# Mutating a nanobody against a Bet v I/major latex protein domain

The target was a Bet v I/major latex protein domain-containing protein from Brassiceae, and the sequence used may represent one domain of it.

Target sequence: MVRATMQSSMVGEIETTIEIKAPAQKYYHMLTGKPKDLPKASPENLQRCDVLEGEPGNVGRIIFWNYVTDGQPKVMEERIEALEPKKNLMVSRVIGGDLMKEFKNFFLTIQATPKQRGPGSFVKCQLKYEKIDKKVADPEDILVLFVNASRDMDEMLSSEF

Starting nanobody (VHH): DVQLVESGGGLVQPGGSLRLSCAASGFTISTYRMSWFRQAPGKEREFIGAIPFTSGVTYYADSEKGRFTISRDNSKNTLYLQMNSLRPEDTAVYYCAARSYLTDSGRNDRHYWGQGTLVTVSS

Predicted complex (target, then binder):
């Protein structure tokens, strides 16, 4: 499910939310503090994670990813721009890789929120970007990647009862 | 019809070994994430491990400690769970599961479960 909020044909914003069984804080901690566990949980989607600069869980950290969308291996470099641990929220900016062929000013915001009733959480990924050409499609493949990886992460995190 | 059918369960003494099979029909497992779970009476279903379809690297829950091995044989459309050094705490119904990934079209977002096979570890 994709919802776009646009102020111009070149600037886009799409997001998706899924429900997981794991606690929001465990999801956030894995995402921000243990990024090398993501390829272990979800090797079909995230094949490699290298921390190039900075410390895990810190603003300014640069991470390199090998990932797969549409059956094609791709690469991304991202820099952590903001962390709000009390909200289980991370913002990163894409600074290199395949997305830069079509986009600029590409930001990912990922937030996990506890369900108000019962166990489990909602996790949301919001993409904000500018297309280099108005013919460029919205990056729905990144949202698909997020959903698939998050479901694999949830499977790993939910087994820690 | 899509089915996952587990077999190989039974009574085994502590310290023993058992090999479970999960035969798939109605789909091919070669593009599915295959997993094993178990459920003891009165408890929630517990993840044991998963074998991805692209890398062959098996991923196990921390509670396993290396006693279990998951493998697949795509030519036989079958998933296996080898269990060694069995303990009474391993008594449970064992389930296999298959999950496909979401595509941009929304197709192949499938999640199948088997009916389970009972493993009892008792002297």
């Amino acid at each position: 499910m994709v919802r776009a909020t646009m102020q111009s044909s070149m600037v886009g914003e799409i997001e998706t939310t899924i429900e997981i069984k794991a606690p929001a804080q465990k999801y956030y901690h894995m995402l921000t503090g243990k990024p090398k566990d993501l390829p272990k949980a979800s090797p079909e989607n995230l094949q490699r994670c290298d921390v190039l600069e900075g410390e895990p869980g810190n603003v300014g950290r640069i991470i390199f990813w090998n990932y797969v969308t549409d059956g094609q291996p791709k690469v991304m470099e991202e820099r952590i721009e903001a962390l709000e641990p009390k909200k289980n929220l991370m913002v990163s900016r894409v600074i290199g890789g395949d997305l830069m062929k079509e986009f600029k000013n590409f930001f990912l915001t990922i937030q996990a929120t506890p369900k108000q009733r019962g166990p489990g959480s909602f996790v949301k990924c919001q993409l904000k970007y500018e297309k280099i050409d108005k013919k460029v499609a919205d990056p729905e493949d990144i949202l698909v990647l997020f959903v698939n990886a998050s479901r694999d992460m949830d499977e790993m995190l939910s087994s820690e009862f | 019809d899509v089915q996952l059918v587990e077999s190989g369960g039974g009574l085994v003494q502590p310290g023993g070994s058992l090999r479970l099979s999960c035969a798939a029909s109605g789909f091919t497992i070669s593009t599915y994430r295959m997993s094993w779970f178990r459920q003891a009476p009165g408890k929630e279903r517990e993840f044991i491990g998963a074998i991805p379809f692209t890398s062959g690297v098996t991923y196990y829950a921390d509670s396993e400690k290396g006693r279990f091995t998951i493998s697949r044989d795509n030519s036989k459309n079958t998933l296996y769970l080898q269990m060694n050094s069995l303990r009474p705490e391993d008594t449970a119904v064992y389930y296999c599961a298959a999950r496909s990934y979401l595509t941009d079209s929304g197709r192949n977002d499938r999640h199948y479960w088997g009916q389970g096979t009972l493993v009892t570890v008792s002297s």

The site on the target comprised a mostly helical stretch from E140 to E160, a helix-and-loop segment from K40 to N45, and the loop residue K21. Residues are numbered sequentially along each chain, not by an antibody scheme. All structures and mutational effects came from computation, and none was measured experimentally. Each step was built on, and compared with, the best design so far, called the current lead.

## Contacts across the binding loops

Step 1 tested Y59H/D109Y. In the binder's CDR2, Y59 had rested against target M156, while D109 in CDR3 had formed a salt bridge with target R151. Binding under this pair of mutations was predicted to be impaired. The variant could not be placed reliably on the target, so its contacts were unknown. Loss of the charge pair was a plausible cause, but either mutation could have been responsible.

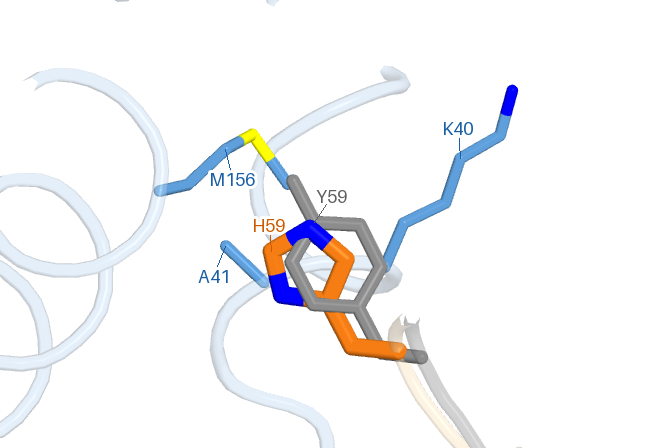
Y59H, with the variant overlaid on the earlier design's pose, showing the old side chain in gray, the new one in orange, and target K40, A41 and M156 in blue. Here and below, any dashes link polar atoms that lie close in one sampled model; the text goes by what most predictions agree on, which may be fewer bonds.

Step 2 made P52T in CDR2, where the proline had lain against target P43 and E44. The verdict was poorer predicted binding. No dependable complex emerged. Proline offers a compact nonpolar ring and restricts the backbone, and threonine may have given up both advantages.

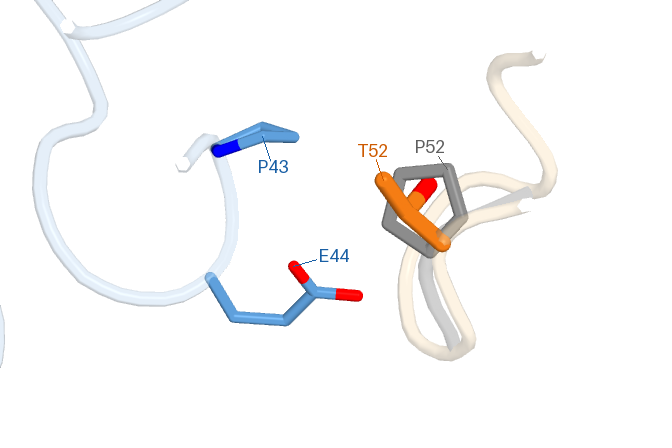
P52T beside target P43 and E44.

Step 3 combined S35Y/Y101L. S35 in CDR1 had only grazed target E155, whereas Y101 in CDR3 had hydrogen-bonded to target E44 and D152 and packed against both, as well as N148. This variant would be expected to bind more weakly than the current lead. Its orientation was uncertain, and crowding at position 35 could not be distinguished from loss of the tyrosine at 101.

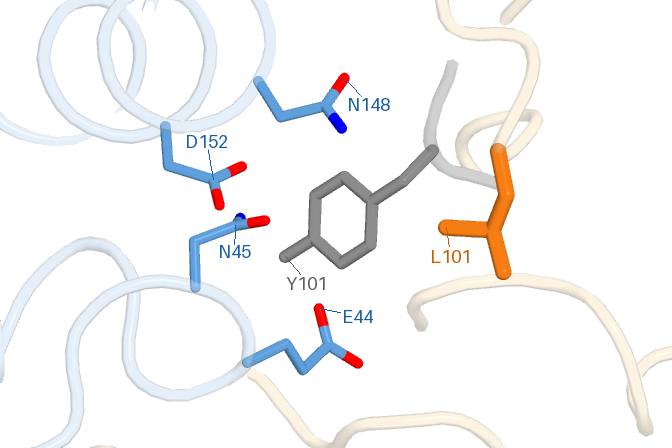
Y101L among target E44, N45, N148 and D152.

Step 4 introduced A50E/D109A. A50 in CDR2 had made marginal contact with target E155, and binder D109 had paired with target R151. Set against the current lead, the variant's computed binding was judged worse. There was no trustworthy model of its contacts. A glutamate near target E155 might have been repelled, and alanine could not keep the salt bridge, but the two effects were not separated.

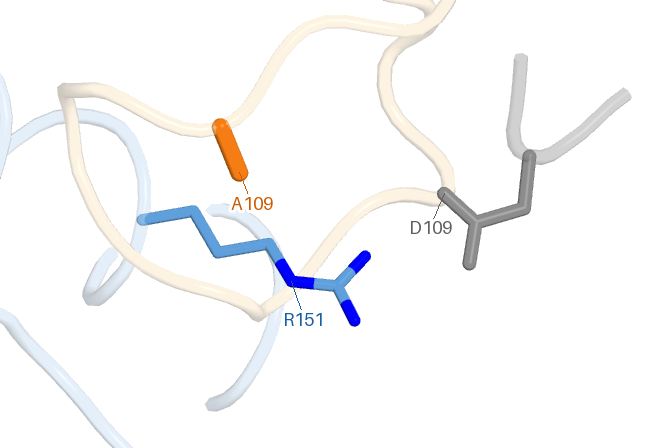
D109A near target R151, with the variant overlaid on the earlier design's pose.

Step 5 tested T54Y/L102N. T54 in CDR2 had touched target E44 and hydrogen-bonded to it through the binder's backbone. L102 in CDR3 had covered target V144 and V147, with a backbone hydrogen bond to N148. With both mutations in place, predicted binding fell. The geometry was unresolved, although a polar amide would probably suit two valines poorly, and tyrosine may have been too bulky at 54.

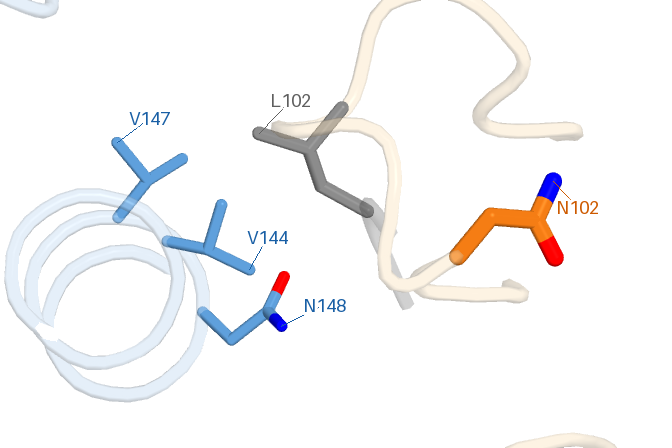
L102N with target V144, V147 and N148, overlaid on the earlier design's pose.

Step 6 made Y101L alone, replacing the tyrosine that had contacted target E44, N148 and D152. The mutation was informative because it impaired predicted binding without S35Y. No reliable pose was found. The likely explanation was that leucine has neither the hydroxyl to bond with acidic side chains nor the flat ring that had spanned the two parts of the site.

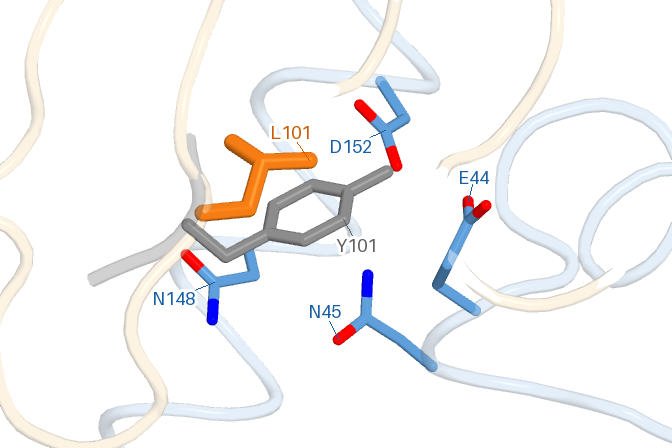
Y101L with target E44, N45, N148 and D152, overlaid on the earlier design's pose.

## Around the target's K40–N45 segment

Step 7 made R33K in CDR1. The arginine had formed salt bridges with target D152 and E155, leaned on D152, and hydrogen-bonded to the backbone of target A41. Modelled binding under R33K was impaired, and the variant found no convincing placement. Because lysine kept the positive charge, the result suggested a need for arginine's longer reach and its guanidinium group, which can engage several partners at once.

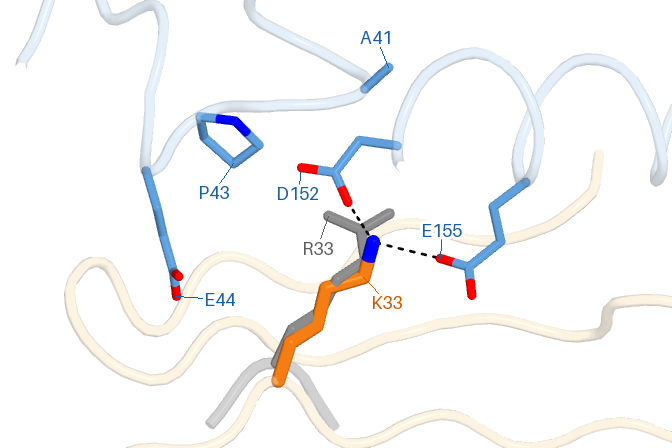
R33K among target A41, P43, E44, D152 and E155.

Step 8 tested P52L, again replacing the proline that had sat against target P43 and E44. The net result was poorer computed binding. The leucine's contacts could not be established, but nonpolar character alone appeared insufficient. Leucine is larger than proline and does not constrain the loop in the same way.

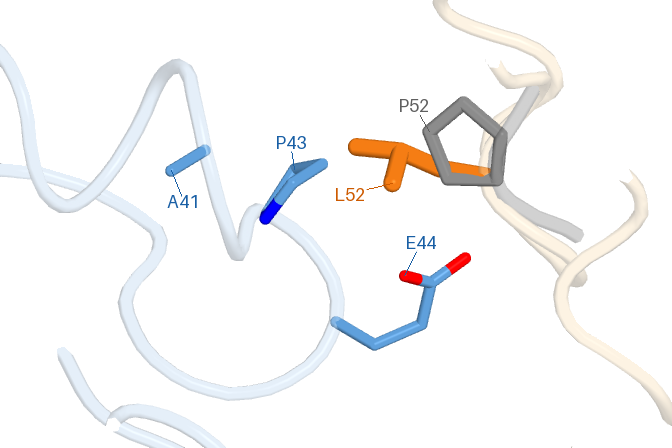
P52L with target A41, P43 and E44, overlaid on the earlier design's pose.

Step 9 paired T54H/L102V. Binder T54 had contacted target E44, and binder L102 had met target V144, V147 and N148. One would expect this variant to hold the target less tightly than the current lead. Its binding mode remained undefined. The shorter valine may have failed to reach the hydrophobic patch, although the histidine could equally have been at fault.

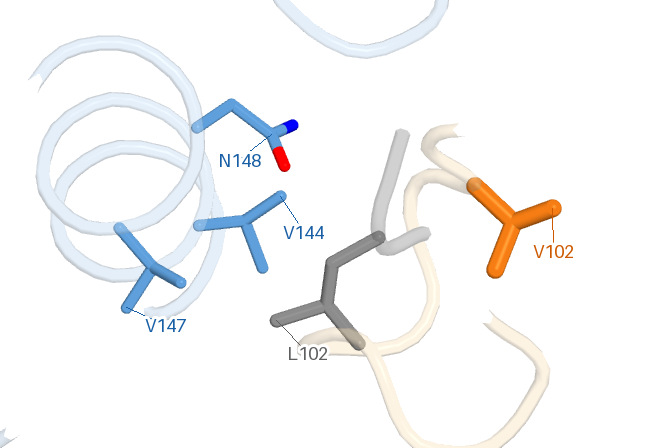
L102V with target V144, V147 and N148, overlaid on the earlier design's pose.

Step 10 combined S35W/P52G. The serine had brushed target E155, and the proline had packed against target P43 and E44. In comparison with the current lead, predicted binding was rated worse. No credible arrangement of the complex was obtained. Added bulk at 35 and added flexibility at 52 were both possible causes.

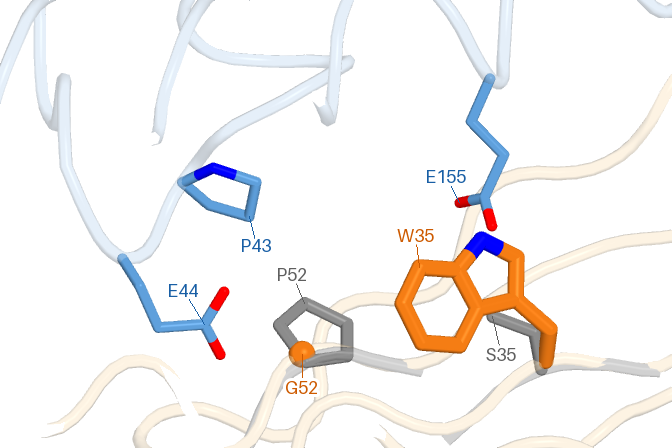
P52G and S35W with target P43, E44 and E155, overlaid on the earlier design's pose.

Step 11 made Y59L in CDR2, where the tyrosine had rested on target M156. With Y59L in place, predicted binding rose, and the variant became the current lead. L59 packed against target A41 instead, and binder T54 gained a hydrogen bond to target E44. A smaller aliphatic side chain may have let CDR2 settle more comfortably against this segment.

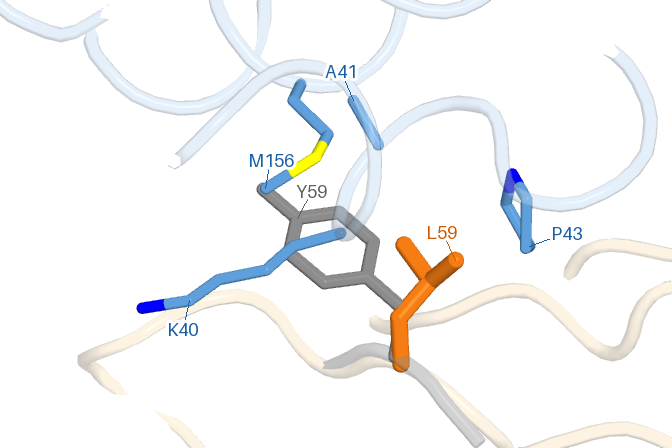
Y59L among target K40, A41, P43 and M156.

## The loops facing target E44 and the R151–E155 stretch

Step 12 added F53Y/H111D to the lead carrying Y59L. F53 in CDR2 had lain against target E44 and made a backbone hydrogen bond to it, while H111 in CDR3 had lacked any persistent target contact. The pair merited attention because it improved predicted binding, and both mutations were carried forward.

Y53 kept the same contacts, and D111 had no consistent partner in this model. Elsewhere, binder R33 gained packing and a salt bridge with target E44, and binder R99 gained a hydrogen bond to the backbone of target R151. Hydrogen bonds from binder S35 to target E155 and from binder T54 to target E44 were lost. The benefit may have come from this rearrangement, but could not be assigned to either mutation.

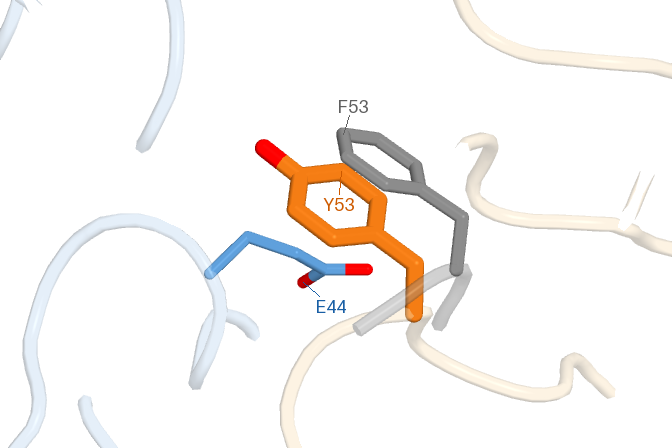
F53Y beside target E44.

Step 13 made S100N in CDR3, at a serine that had formed no lasting contact with the target. Binding under S100N was predicted to be improved, and the mutation joined the current lead. N100 only skimmed target R151, and binder L59 was again seen against target A41, as in step 11. These small changes did not clearly explain the gain.

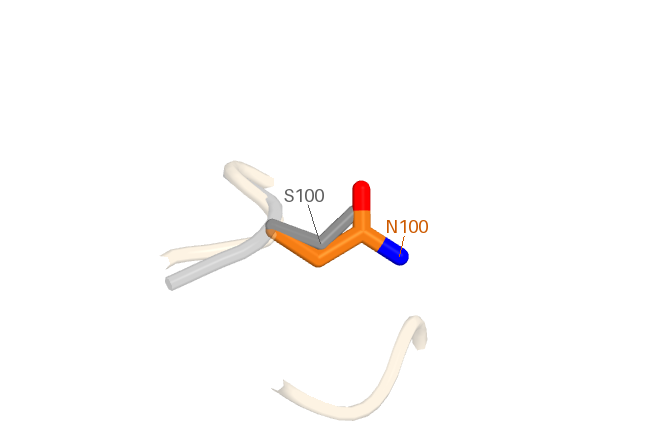
S100N, with no target residue close enough to be drawn.

Step 14 tested P52G alone, removing the ring that had covered target P43 and E44. The outcome was far poorer predicted binding. G52 scarcely reached target E44, binder R33 lost its packing and salt bridge with that glutamate, and binder Y101 lost its hydrogen bond to it. Renewed bonds from binder T54 to E44, and packing of binder V57 on target P43, did not compensate. The proline therefore seemed to help position the target loop for other binder residues.

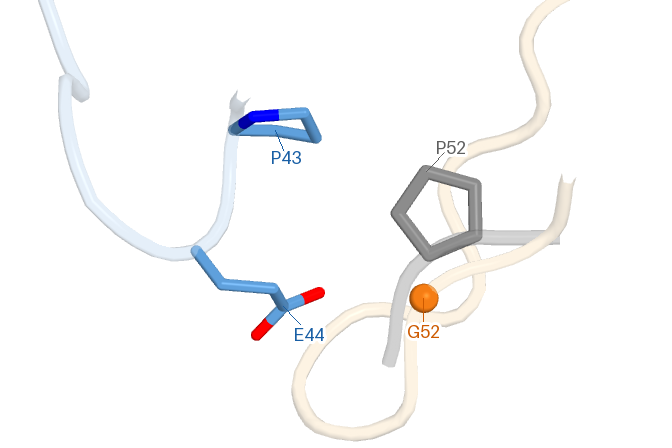
P52G beside target P43 and E44.

Step 15 made R33T. In the current lead, the arginine had formed salt bridges with target E44, D152 and E155 while bonding to the A41 backbone. The variant would be expected to bind far more weakly. It could not be positioned with confidence, and a short, neutral threonine was presumably unable to link the three acidic residues or offset their charge.

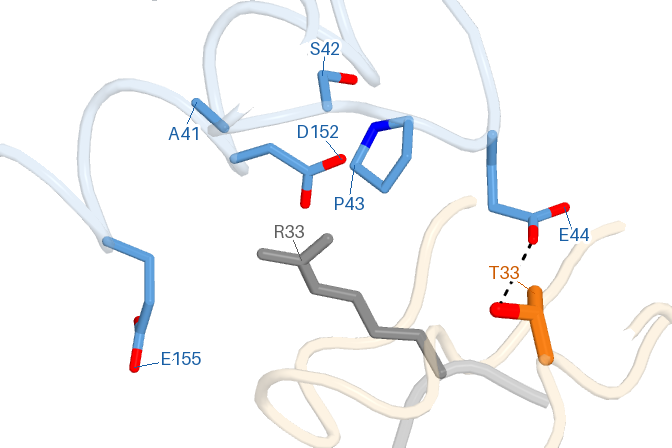
R33T among target A41, S42, P43, E44, D152 and E155.

Step 16 introduced P52H at the proline adjoining target P43 and E44. Against the current lead, its modelled binding was judged far worse. The new contacts were uncertain. Histidine's larger, polar ring probably fitted poorly and, like threonine, leucine and glycine, it lacked proline's backbone restraint.

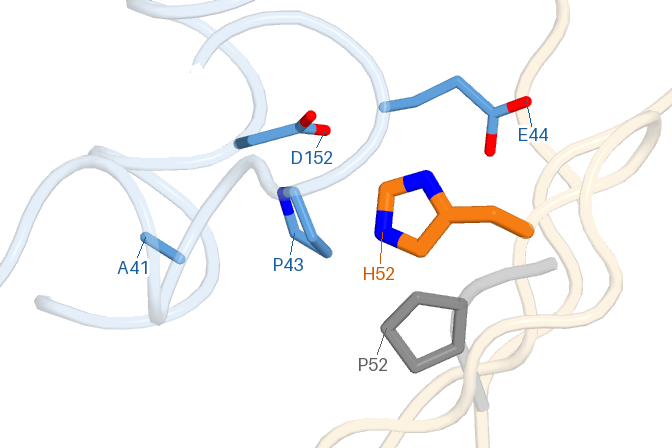
P52H among target A41, P43, E44 and D152.

Step 17 tested R33F, replacing the arginine that had linked target A41, E44, D152 and E155. With phenylalanine in place, predicted binding fell sharply, and no well-defined complex resulted. Taken with the lysine and threonine variants, this suggested that the position needed charge, reach and multiple hydrogen-bond donors together.

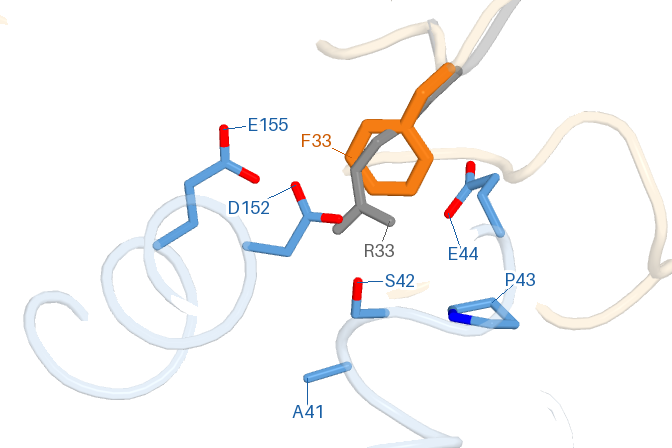
R33F with target A41, S42, P43, E44, D152 and E155, overlaid on the earlier design's pose.

Step 18 made Y53S in CDR2, where the tyrosine had both packed against target E44 and bonded to it through the backbone. The mutation was instructive because it left predicted binding about the same, so the current lead was retained. S53 kept the backbone bond but lost the packing. Binder Y101 also lost contact with target N45, while binder D62 no longer sat close to the like-charged target E160. The ring at 53 appeared dispensable, although small losses and gains may have cancelled.

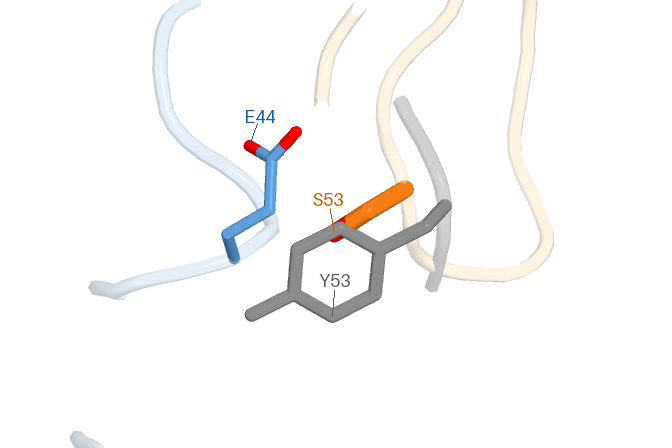
Y53S beside target E44.

## The assembled interface

The best design was the lead from step 13, carrying F53Y/Y59L/S100N/H111D. Its predicted binding was far better than that of the starting nanobody, and its interface was modelled with confidence.

Final sequence: DVQLVESGGGLVQPGGSLRLSCAASGFTISTYRMSWFRQAPGKEREFIGAIPYTSGVTLYADSEKGRFTISRDNSKNTLYLQMNSLRPEDTAVYYCAARNYLTDSGRNDRDYWGQGTLVTVSS

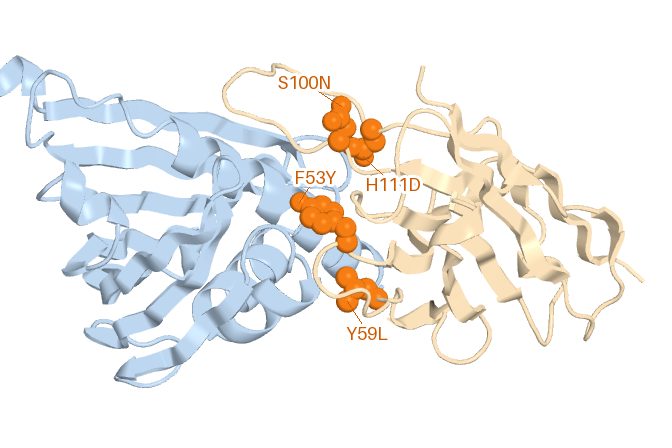
The whole final complex, with the target in pale blue, the binder in pale orange, and side chains that differ from the start as orange spheres.

The predictions favored a binder that tied together the target's acidic E44, D152 and E155. Arginine at binder position 33 paired with all three, tyrosine at 101 hydrogen-bonded to the first two, and proline at 52 fitted against target P43 and E44. Binder R99 added salt bridges to D152 and E155, and framework F47 lay against E155, although neither binder residue was varied.

Around this core, the predictions preferred leucine at 59, against target A41, and asparagine at 100, while position 53 accepted either tyrosine or serine. In the final model, binder L102 contacted target V147 and N148, and binder D111 formed a salt bridge with target R151. These contacts suggested a hydrophobic and an acidic side chain, respectively, but both positions were changed only in double mutants.

The clearest changes to avoid were replacements of binder R33, P52 or Y101, even one as conservative as lysine for arginine. Bulky residues at 35 or 54, glutamate at 50, and loss of D109 also accompanied weaker predicted binding, though always alongside a second mutation.